# Mutating a nanobody against a Novosphingobium dehydratase

The target is a dehydratase from Novosphingobium: MAGKYFDQWQVGDRIAHEIRRTVTETDNLLFTVMTHNPQPLHIDAEAAKASEFGQILVNGTFTFALMIGLSVGETTLGTLVANLGYDKLVMPAPVFIGDTMRATSEVVELRASNSRPNAGVVTFRHELINQRDEVVCRCLRSAMLMKTPLKTDTVPVGP

The starting binder is a nanobody, numbered sequentially along its chain: QVQLQESGGGTVQPGGSLKLSCSAAPESYRLIGVMGWFRQAPGQEREFVAGIRLRLGKTYYADSVKGRFTISRDNAMNAVYLQMNSVKAEDTAVYYCAANEDFMAVSWDNMEYYWGQGTQVTVSS

This is the structural model for those sequences.
């Protein structure tokens, strides 16, 4: 599992990411406490039971974070210079505790960097999909990636 | 951009029934969180008729149509339907399909939608 350099990507490249992840009660609670978004829908089972959702609704920002995290190992791990931003974040379906997630990524744009000749920008379309094949999250992610190093002096990313 | 296709409009007798449909391309439909129907009679403001949260199945109705109209979904056909029963002259309007990508749409009157082109329903004796 490793990211690719900028020059190894082509528009239209698609990845169905290998790791799947079941969302647990602990995931949602810990994220909610750590990020201080304690809406009753996320943490109060009686309030959630009374809501139109009927059960605890997983924090939407956790869902977004998980989508990116599941994509990292096969896109940008070890090749990322910087994330330049996220765009068009949508959540077409709710996430509940016990849902099992998989992610996909597609390259929708490539752009050389004028200010950094050894890097370029890849725009990924990321999706997170549950066990019912429903899209629960999607975004565009613009990532600045290294180009393949020259053979004469290469330092591996990380120790 | 979501593009919606309505069909099923036409002329119907008072007390009769009519079924409207609205579909989207599969790639658009999979990203839609809510869909619904609005209507506009001549000289009137566009008003909410019925809505559905596509992934939860929860339905919502304007008071004027409760008990007479039923909204439903068919994921295999990438479509929603409005079954109009016991129609009245006051139901005469252009009916518009509406969609939003966010499942958390909570107020049908205060949201931006992708809109269909509209289909005419005329109730006449």

Every structure and effect described here comes from computer prediction, not from measurement.

## Design 1: Arg30 to His

The starting binder is the first incumbent, meaning the best design so far. Its Arg30, in CDR1, forms a salt bridge with target Glu127. Introducing Arg30 to His sharply decreases predicted affinity, and the incumbent stays. No reliable complex emerges. Histidine is shorter and usually neutral, so it probably cannot replace the charge pair.

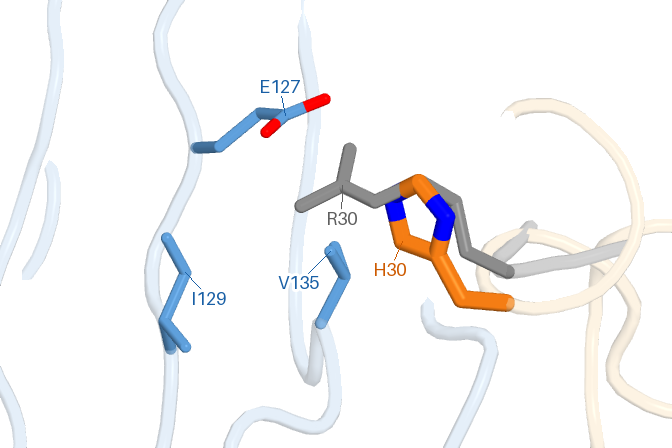
Arg30 to His, with the old side chain in gray, the new one in orange and target Glu127, Ile129 and Val135 in blue. These views use one predicted model apiece and draw its polar contacts as dashes; some don't hold up in repeat predictions, and the text doesn't count them.

## Design 2: Leu31 to Lys

Binder Leu31, also in CDR1, rests against target Val135 and Arg138. In the Leu31 to Lys variant, the modelled interaction is greatly weakened, and the mutation is dropped. The binder's placement becomes uncertain. Lysine plausibly trades useful nonpolar contact for a positive charge beside the target's arginine.

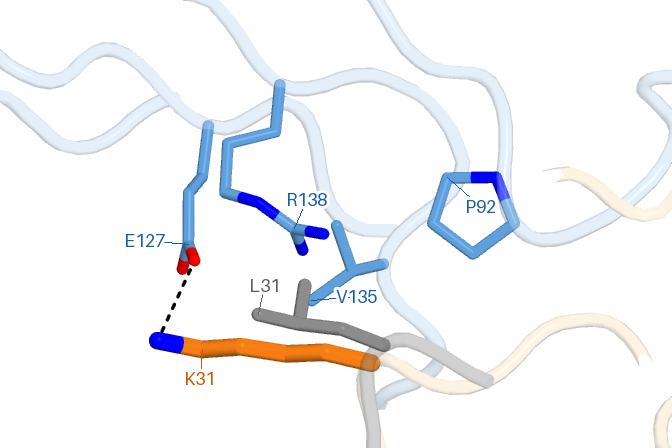
Leu31 to Lys, with target Pro92, Glu127, Val135 and Arg138.

## Design 3: Glu101 to Gln

In CDR3, binder Glu101 touches target Val90 and forms a salt bridge with target Arg138. The Glu101 to Gln variant is predicted to bind better and becomes the incumbent.

Glutamine keeps the Val90 contact without the salt bridge, and binder Met104 gains contact with target Leu57. A neutral amide may be cheaper to shield from water beside a valine than a charged carboxylate. A salt bridge does not always repay that cost.

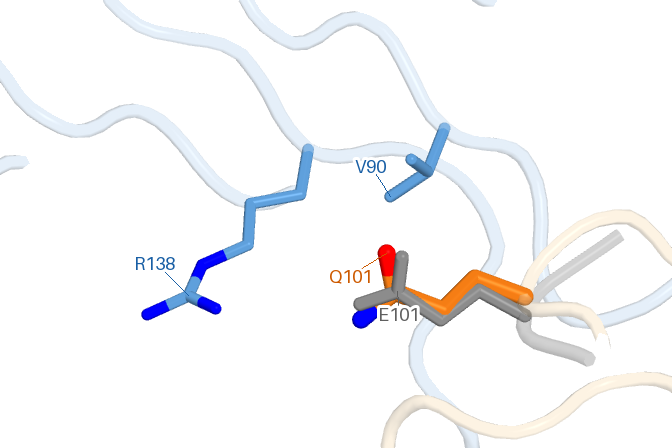
Glu101 to Gln, with target Val90 and Arg138.

## Design 4: Arg30 to Val and Arg55 to Trp

Binder Arg30 pairs with target Glu127, while Arg55 in CDR2 lies along target Ala93 and Glu134. Predicted binding after Arg30 to Val and Arg55 to Trp is much reduced, and neither is kept. The complex cannot be modelled with confidence. Losing the salt bridge might be enough, as design 1 suggests, so tryptophan's own effect is unknown.

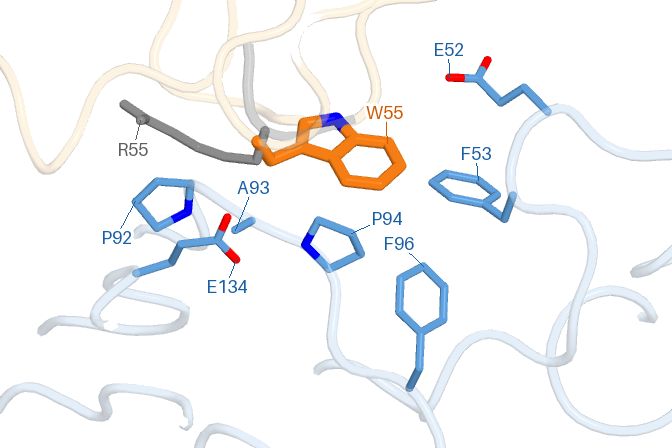
Arg55 to Trp, with target residues including Ala93, Pro94 and Glu134.

## Design 5: Asp102 to Asn

Binder Asp102, in CDR3, only grazes target Met91. Were the binder to take on Asp102 to Asn, the expected result would be essentially no change in binding, so the incumbent stands. Asparagine can donate a hydrogen bond and makes one to the Met91 backbone, while binder Met104 loses target Leu57. The new bond brings no evident net gain.

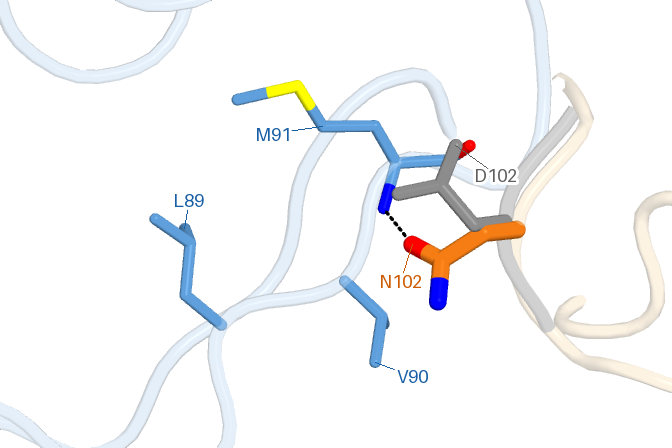
Asp102 to Asn, with target Leu89, Val90 and Met91.

## Design 6: Arg53 to Gly and Tyr60 to Gln

Both binder residues engage target Glu52 from CDR2, Arg53 by a salt bridge and Tyr60 by a hydrogen bond. With Arg53 to Gly and Tyr60 to Gln applied, predicted binding is severely reduced, and the pair is rejected. No dependable binding position is found. Removing both partners of Glu52 is the likely cause, although their shares cannot be separated.

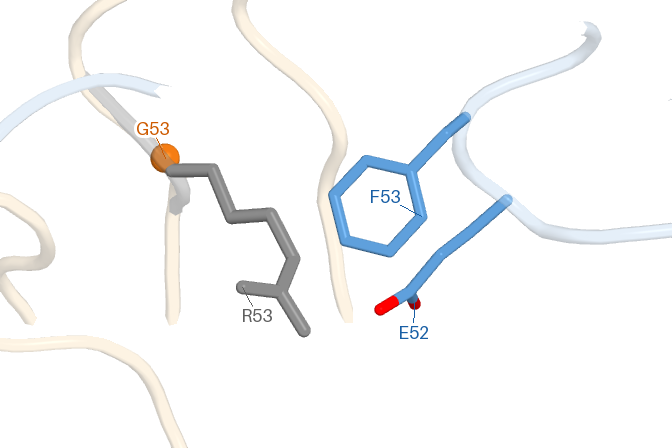
Arg53 to Gly, laid onto the earlier design's pose, with target Glu52 and Phe53.

## Design 7: Gly33 to Arg and Phe103 to His

Binder Gly33 in CDR1 brushes target Pro92. Binder Phe103 in CDR3 nestles among target Phe53, Leu57, Met91, Pro92, Ala93 and Pro94, and its backbone hydrogen-bonds to that of Met91. Introducing Gly33 to Arg and Phe103 to His greatly decreases computed affinity, leaving the incumbent in place.

The modelled complex is unreliable. Arginine may not fit where glycine sat, histidine may be too polar for this hydrophobic patch, or both.

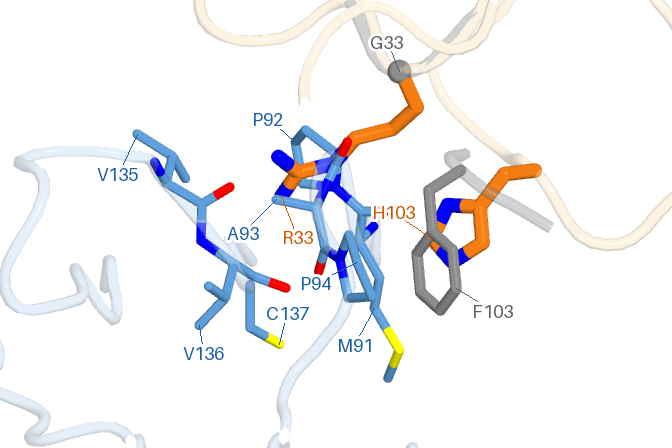
Gly33 to Arg and Phe103 to His, laid onto the earlier design's pose, with target residues including Met91, Pro92, Pro94 and Val135.

## Design 8: Lys58 to His

Binder Lys58, in CDR2, leans against target Glu52. In the Lys58 to His variant, the predicted interaction is strengthened, and this becomes the incumbent, retaining Gln101.

Histidine keeps the contact and adds a hydrogen bond to the Glu52 backbone, although binder Met104 loses target Leu57. The compact ring may present a donor more precisely than flexible lysine does.

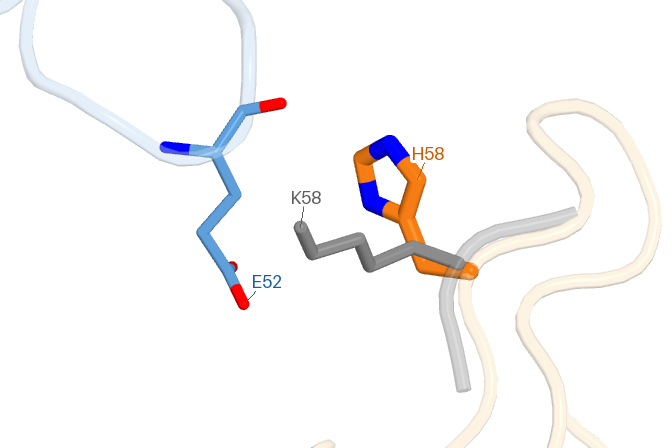
Lys58 to His, with target Glu52.

## Design 9: Tyr60 to Met

Binder Tyr60 hydrogen-bonds to target Glu52. The Tyr60 to Met variant is predicted to bind worse and is set aside. Methionine has no hydroxyl to donate and makes no lasting contact with the target. This single mutation suggests that the tyrosine's hydrogen bond contributes.

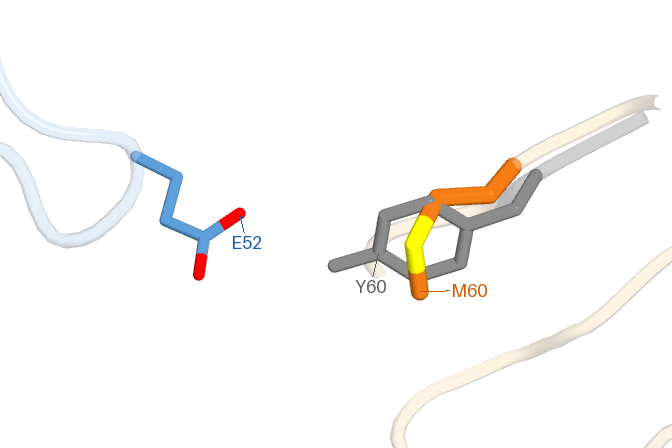
Tyr60 to Met, with target Glu52.

## Design 10: Leu56 to Tyr

Binder Leu56, in CDR2, sits against target Phe53, Pro94 and Phe96. Modelled binding after Leu56 to Tyr is drastically reduced, so leucine stays. No convincing complex forms in the prediction. Aromatic neighbors do not guarantee room for another ring, and tyrosine may be too large or too polar here.

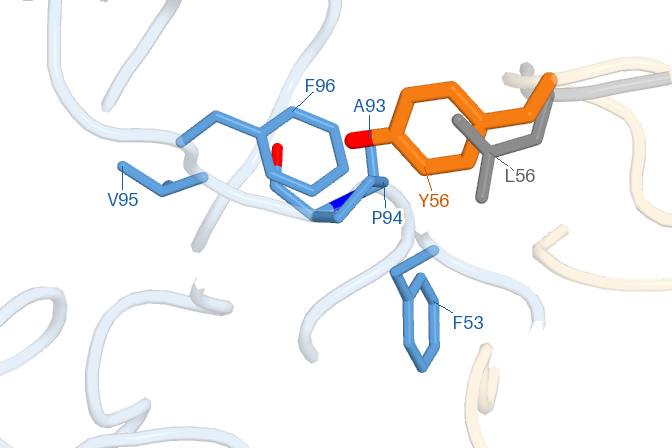
Leu56 to Tyr, laid onto the earlier design's pose, with target residues including Phe53, Pro94 and Phe96.

## Design 11: Gln101 to Val

The incumbent's Gln101 contacts target Val90. Were the binder to take on Gln101 to Val, the predicted result would be a large loss of binding, so glutamine remains.

Valine still touches Val90. Binder Met104 regains target Leu57, while binder His58 loses its hydrogen bond to the target Glu52 backbone. These shifts hardly explain so large a drop. Valine's branching near the backbone may disturb CDR3, and removing the original charge is evidently not enough.

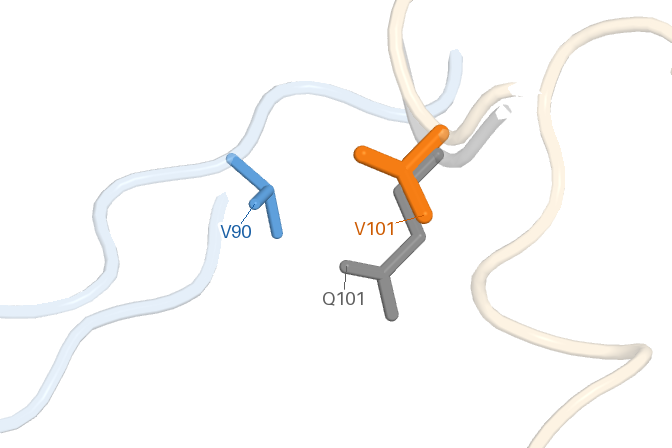
Gln101 to Val, with target Val90.

## Design 12: Arg30 to Leu

Binder Arg30 still forms its salt bridge with target Glu127. With Arg30 to Leu applied, binding is expected to be much reduced, and the incumbent holds. Leucine reaches target Val135, but this nonpolar contact apparently cannot replace the charge pair. The histidine and valine variants agree with that reading.

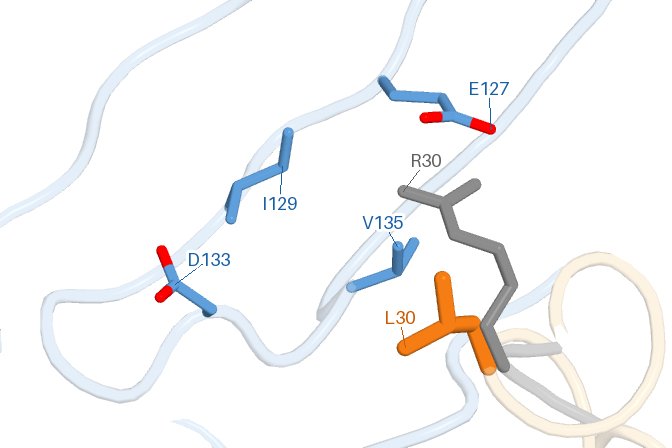
Arg30 to Leu, with target Glu127, Ile129, Asp133 and Val135.

## Design 13: Asp102 to Asn, alongside His58

Binder Asp102 makes only glancing contact with target Met91, and the incumbent now carries His58. Introducing Asp102 to Asn leaves predicted affinity about unchanged, and it is not adopted. The hydrogen bond to the Met91 backbone appears again, this time with no loss elsewhere. It may merely replace an equally good bond to water.

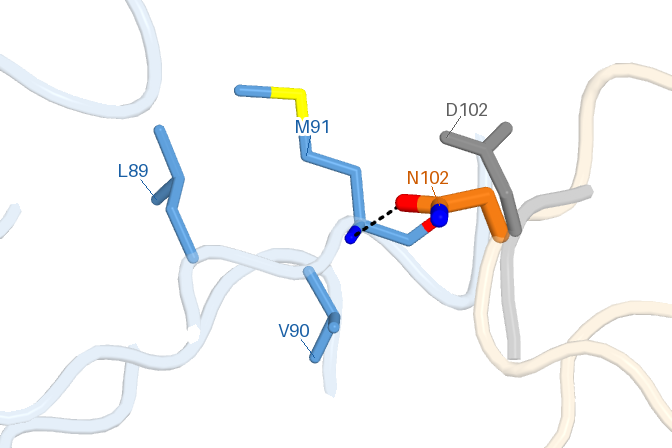
Asp102 to Asn, with target Leu89, Val90 and Met91.

## Design 14: Phe103 to Tyr

Binder Phe103 occupies the patch formed by target Phe53, Leu57 and Met91 through Pro94. In the Phe103 to Tyr variant, the computed interaction is roughly preserved, and the incumbent keeps phenylalanine.

Tyrosine retains the same contacts, including the backbone hydrogen bond with Met91, so the shared six-membered ring seems to be what matters. Binder Arg30 also comes near the like-charged target Arg138, with no clear net penalty.

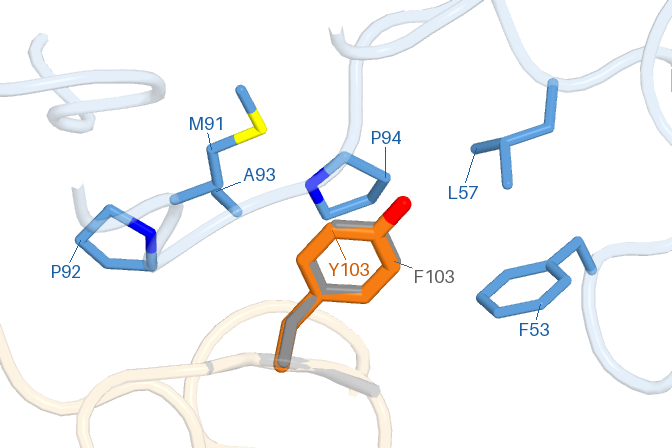
Phe103 to Tyr, with target Phe53, Leu57, Met91, Pro92, Ala93 and Pro94.

## Design 15: Arg53 to Asp and Phe103 to Leu

Binder Arg53 pairs with target Glu52 and touches target Phe53, while binder Phe103 covers the hydrophobic patch. The variant with Arg53 to Asp and Phe103 to Leu is predicted to bind far worse and is discarded.

Its position on the target is unresolved. Aspartate would put a negative charge near Glu52, and leucine offers less surface than the ring. Either could account for the loss.

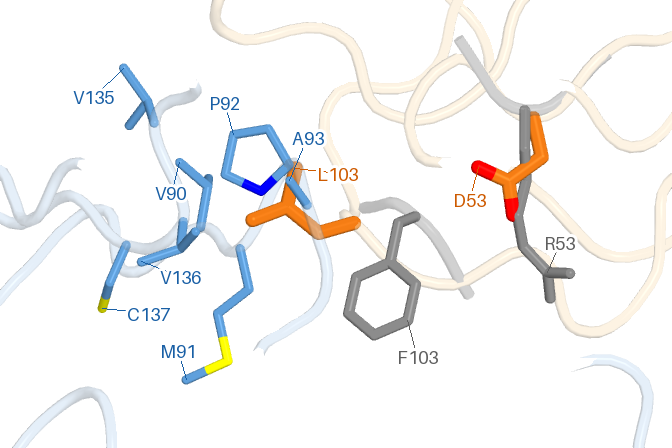
Arg53 to Asp and Phe103 to Leu, laid onto the earlier design's pose, with target residues including Val90, Met91, Pro92 and Ala93.

## Design 16: Leu31 to Tyr and Ser107 to Asn

Binder Leu31 touches target Val135 and Arg138, whereas Ser107 in CDR3 has no persistent target contact. Predicted binding after Leu31 to Tyr and Ser107 to Asn is improved, and both enter the incumbent.

Tyrosine keeps leucine's contacts and also lies against target Glu127, hydrogen-bonding to it. Asn107 makes no consistent contact, and binder His58 loses its bond to the target Glu52 backbone. Tyrosine adds a donor without lysine's charge, which could explain the gain, but the two mutations are not tested separately.

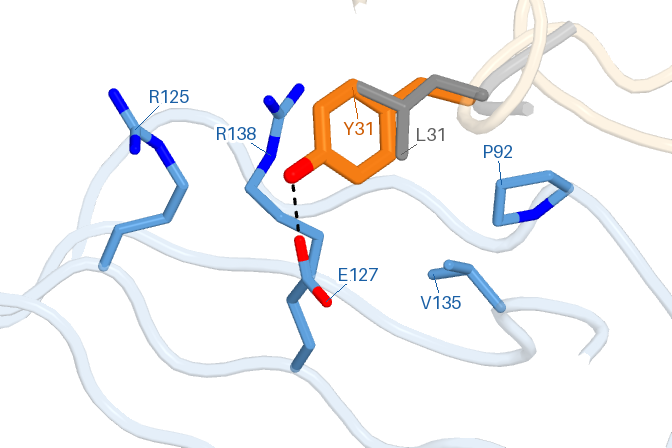
Leu31 to Tyr, with target Pro92, Arg125, Glu127, Val135 and Arg138.

## Design 17: Tyr31 to Leu and His58 to Lys

Binder Tyr31 engages target Glu127, Val135 and Arg138, and binder His58 rests against target Glu52. Were the binder to take on Tyr31 to Leu and His58 to Lys, the expected result would be a loss of binding, so neither reversion is kept.

Leucine holds Val135 and Arg138 but gives up Glu127, and lysine only skims Glu52. Since Asn107 is still present, the result supports Tyr31 and His58 as a pair without dividing the credit.

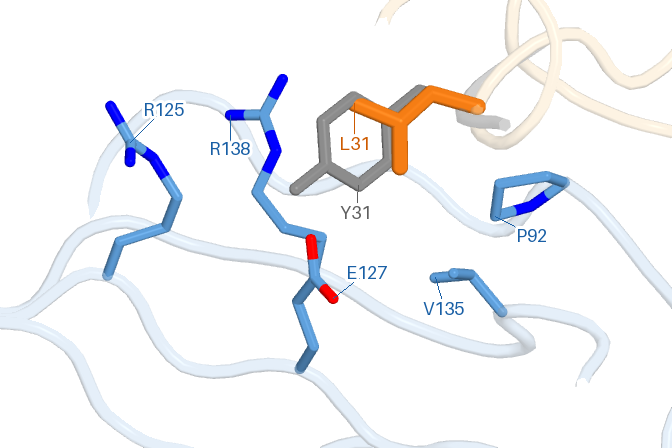
Tyr31 to Leu, with target Pro92, Arg125, Glu127, Val135 and Arg138.

## The final binder

Design 16 is the best overall, combining Leu31 to Tyr, Lys58 to His, Glu101 to Gln and Ser107 to Asn. It is predicted to bind far better than the starting nanobody, and its interface is modelled with confidence.

Its sequence is: QVQLQESGGGTVQPGGSLKLSCSAAPESYRYIGVMGWFRQAPGQEREFVAGIRLRLGHTYYADSVKGRFTISRDNAMNAVYLQMNSVKAEDTAVYYCAANQDFMAVNWDNMEYYWGQGTQVTVSS

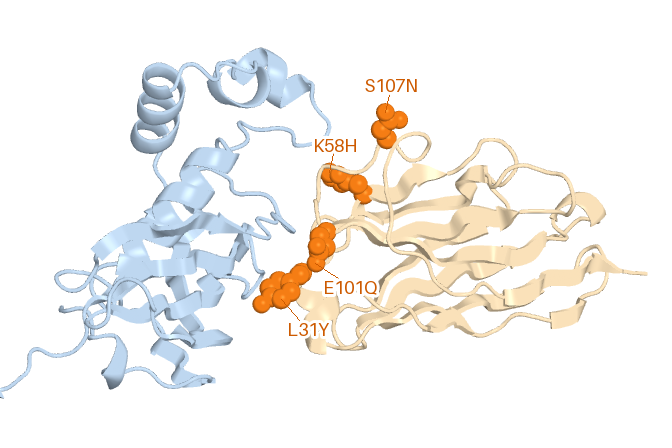
The final complex, with the target in pale blue, the binder in pale orange and the side chains that differ from the start as orange spheres.

## What this target wants from a binder

The predictions favor hydrophobic contact with the target's loops, flanked by partners for two target glutamates. Binder position 103 suits phenylalanine or tyrosine, set against target Phe53, Leu57 and Met91 through Pro94. Position 56 favors leucine over tyrosine beside target Phe53, Pro94 and Phe96. Binder Arg55 and Met104 add contacts, but neither is tested alone.

At target Glu127, the predictions favor binder Arg30 for the salt bridge and probably Tyr31, which adds a hydrogen bond while covering target Val135 and Arg138. At target Glu52, they favor binder Tyr60 as a donor, His58 over lysine, and probably the positive charge of Arg53, which is only ever changed with another residue. Beside target Val90, binder position 101 does best with neutral, polar glutamine.

The predictions argue against removing Arg30 or the hydrogen bond from Tyr60, and against lysine at 31, tyrosine at 56 or valine at 101. They also caution against judging by contacts alone: an added hydrogen bond at 102 brings no computed gain, while giving up a salt bridge at 101 can accompany one.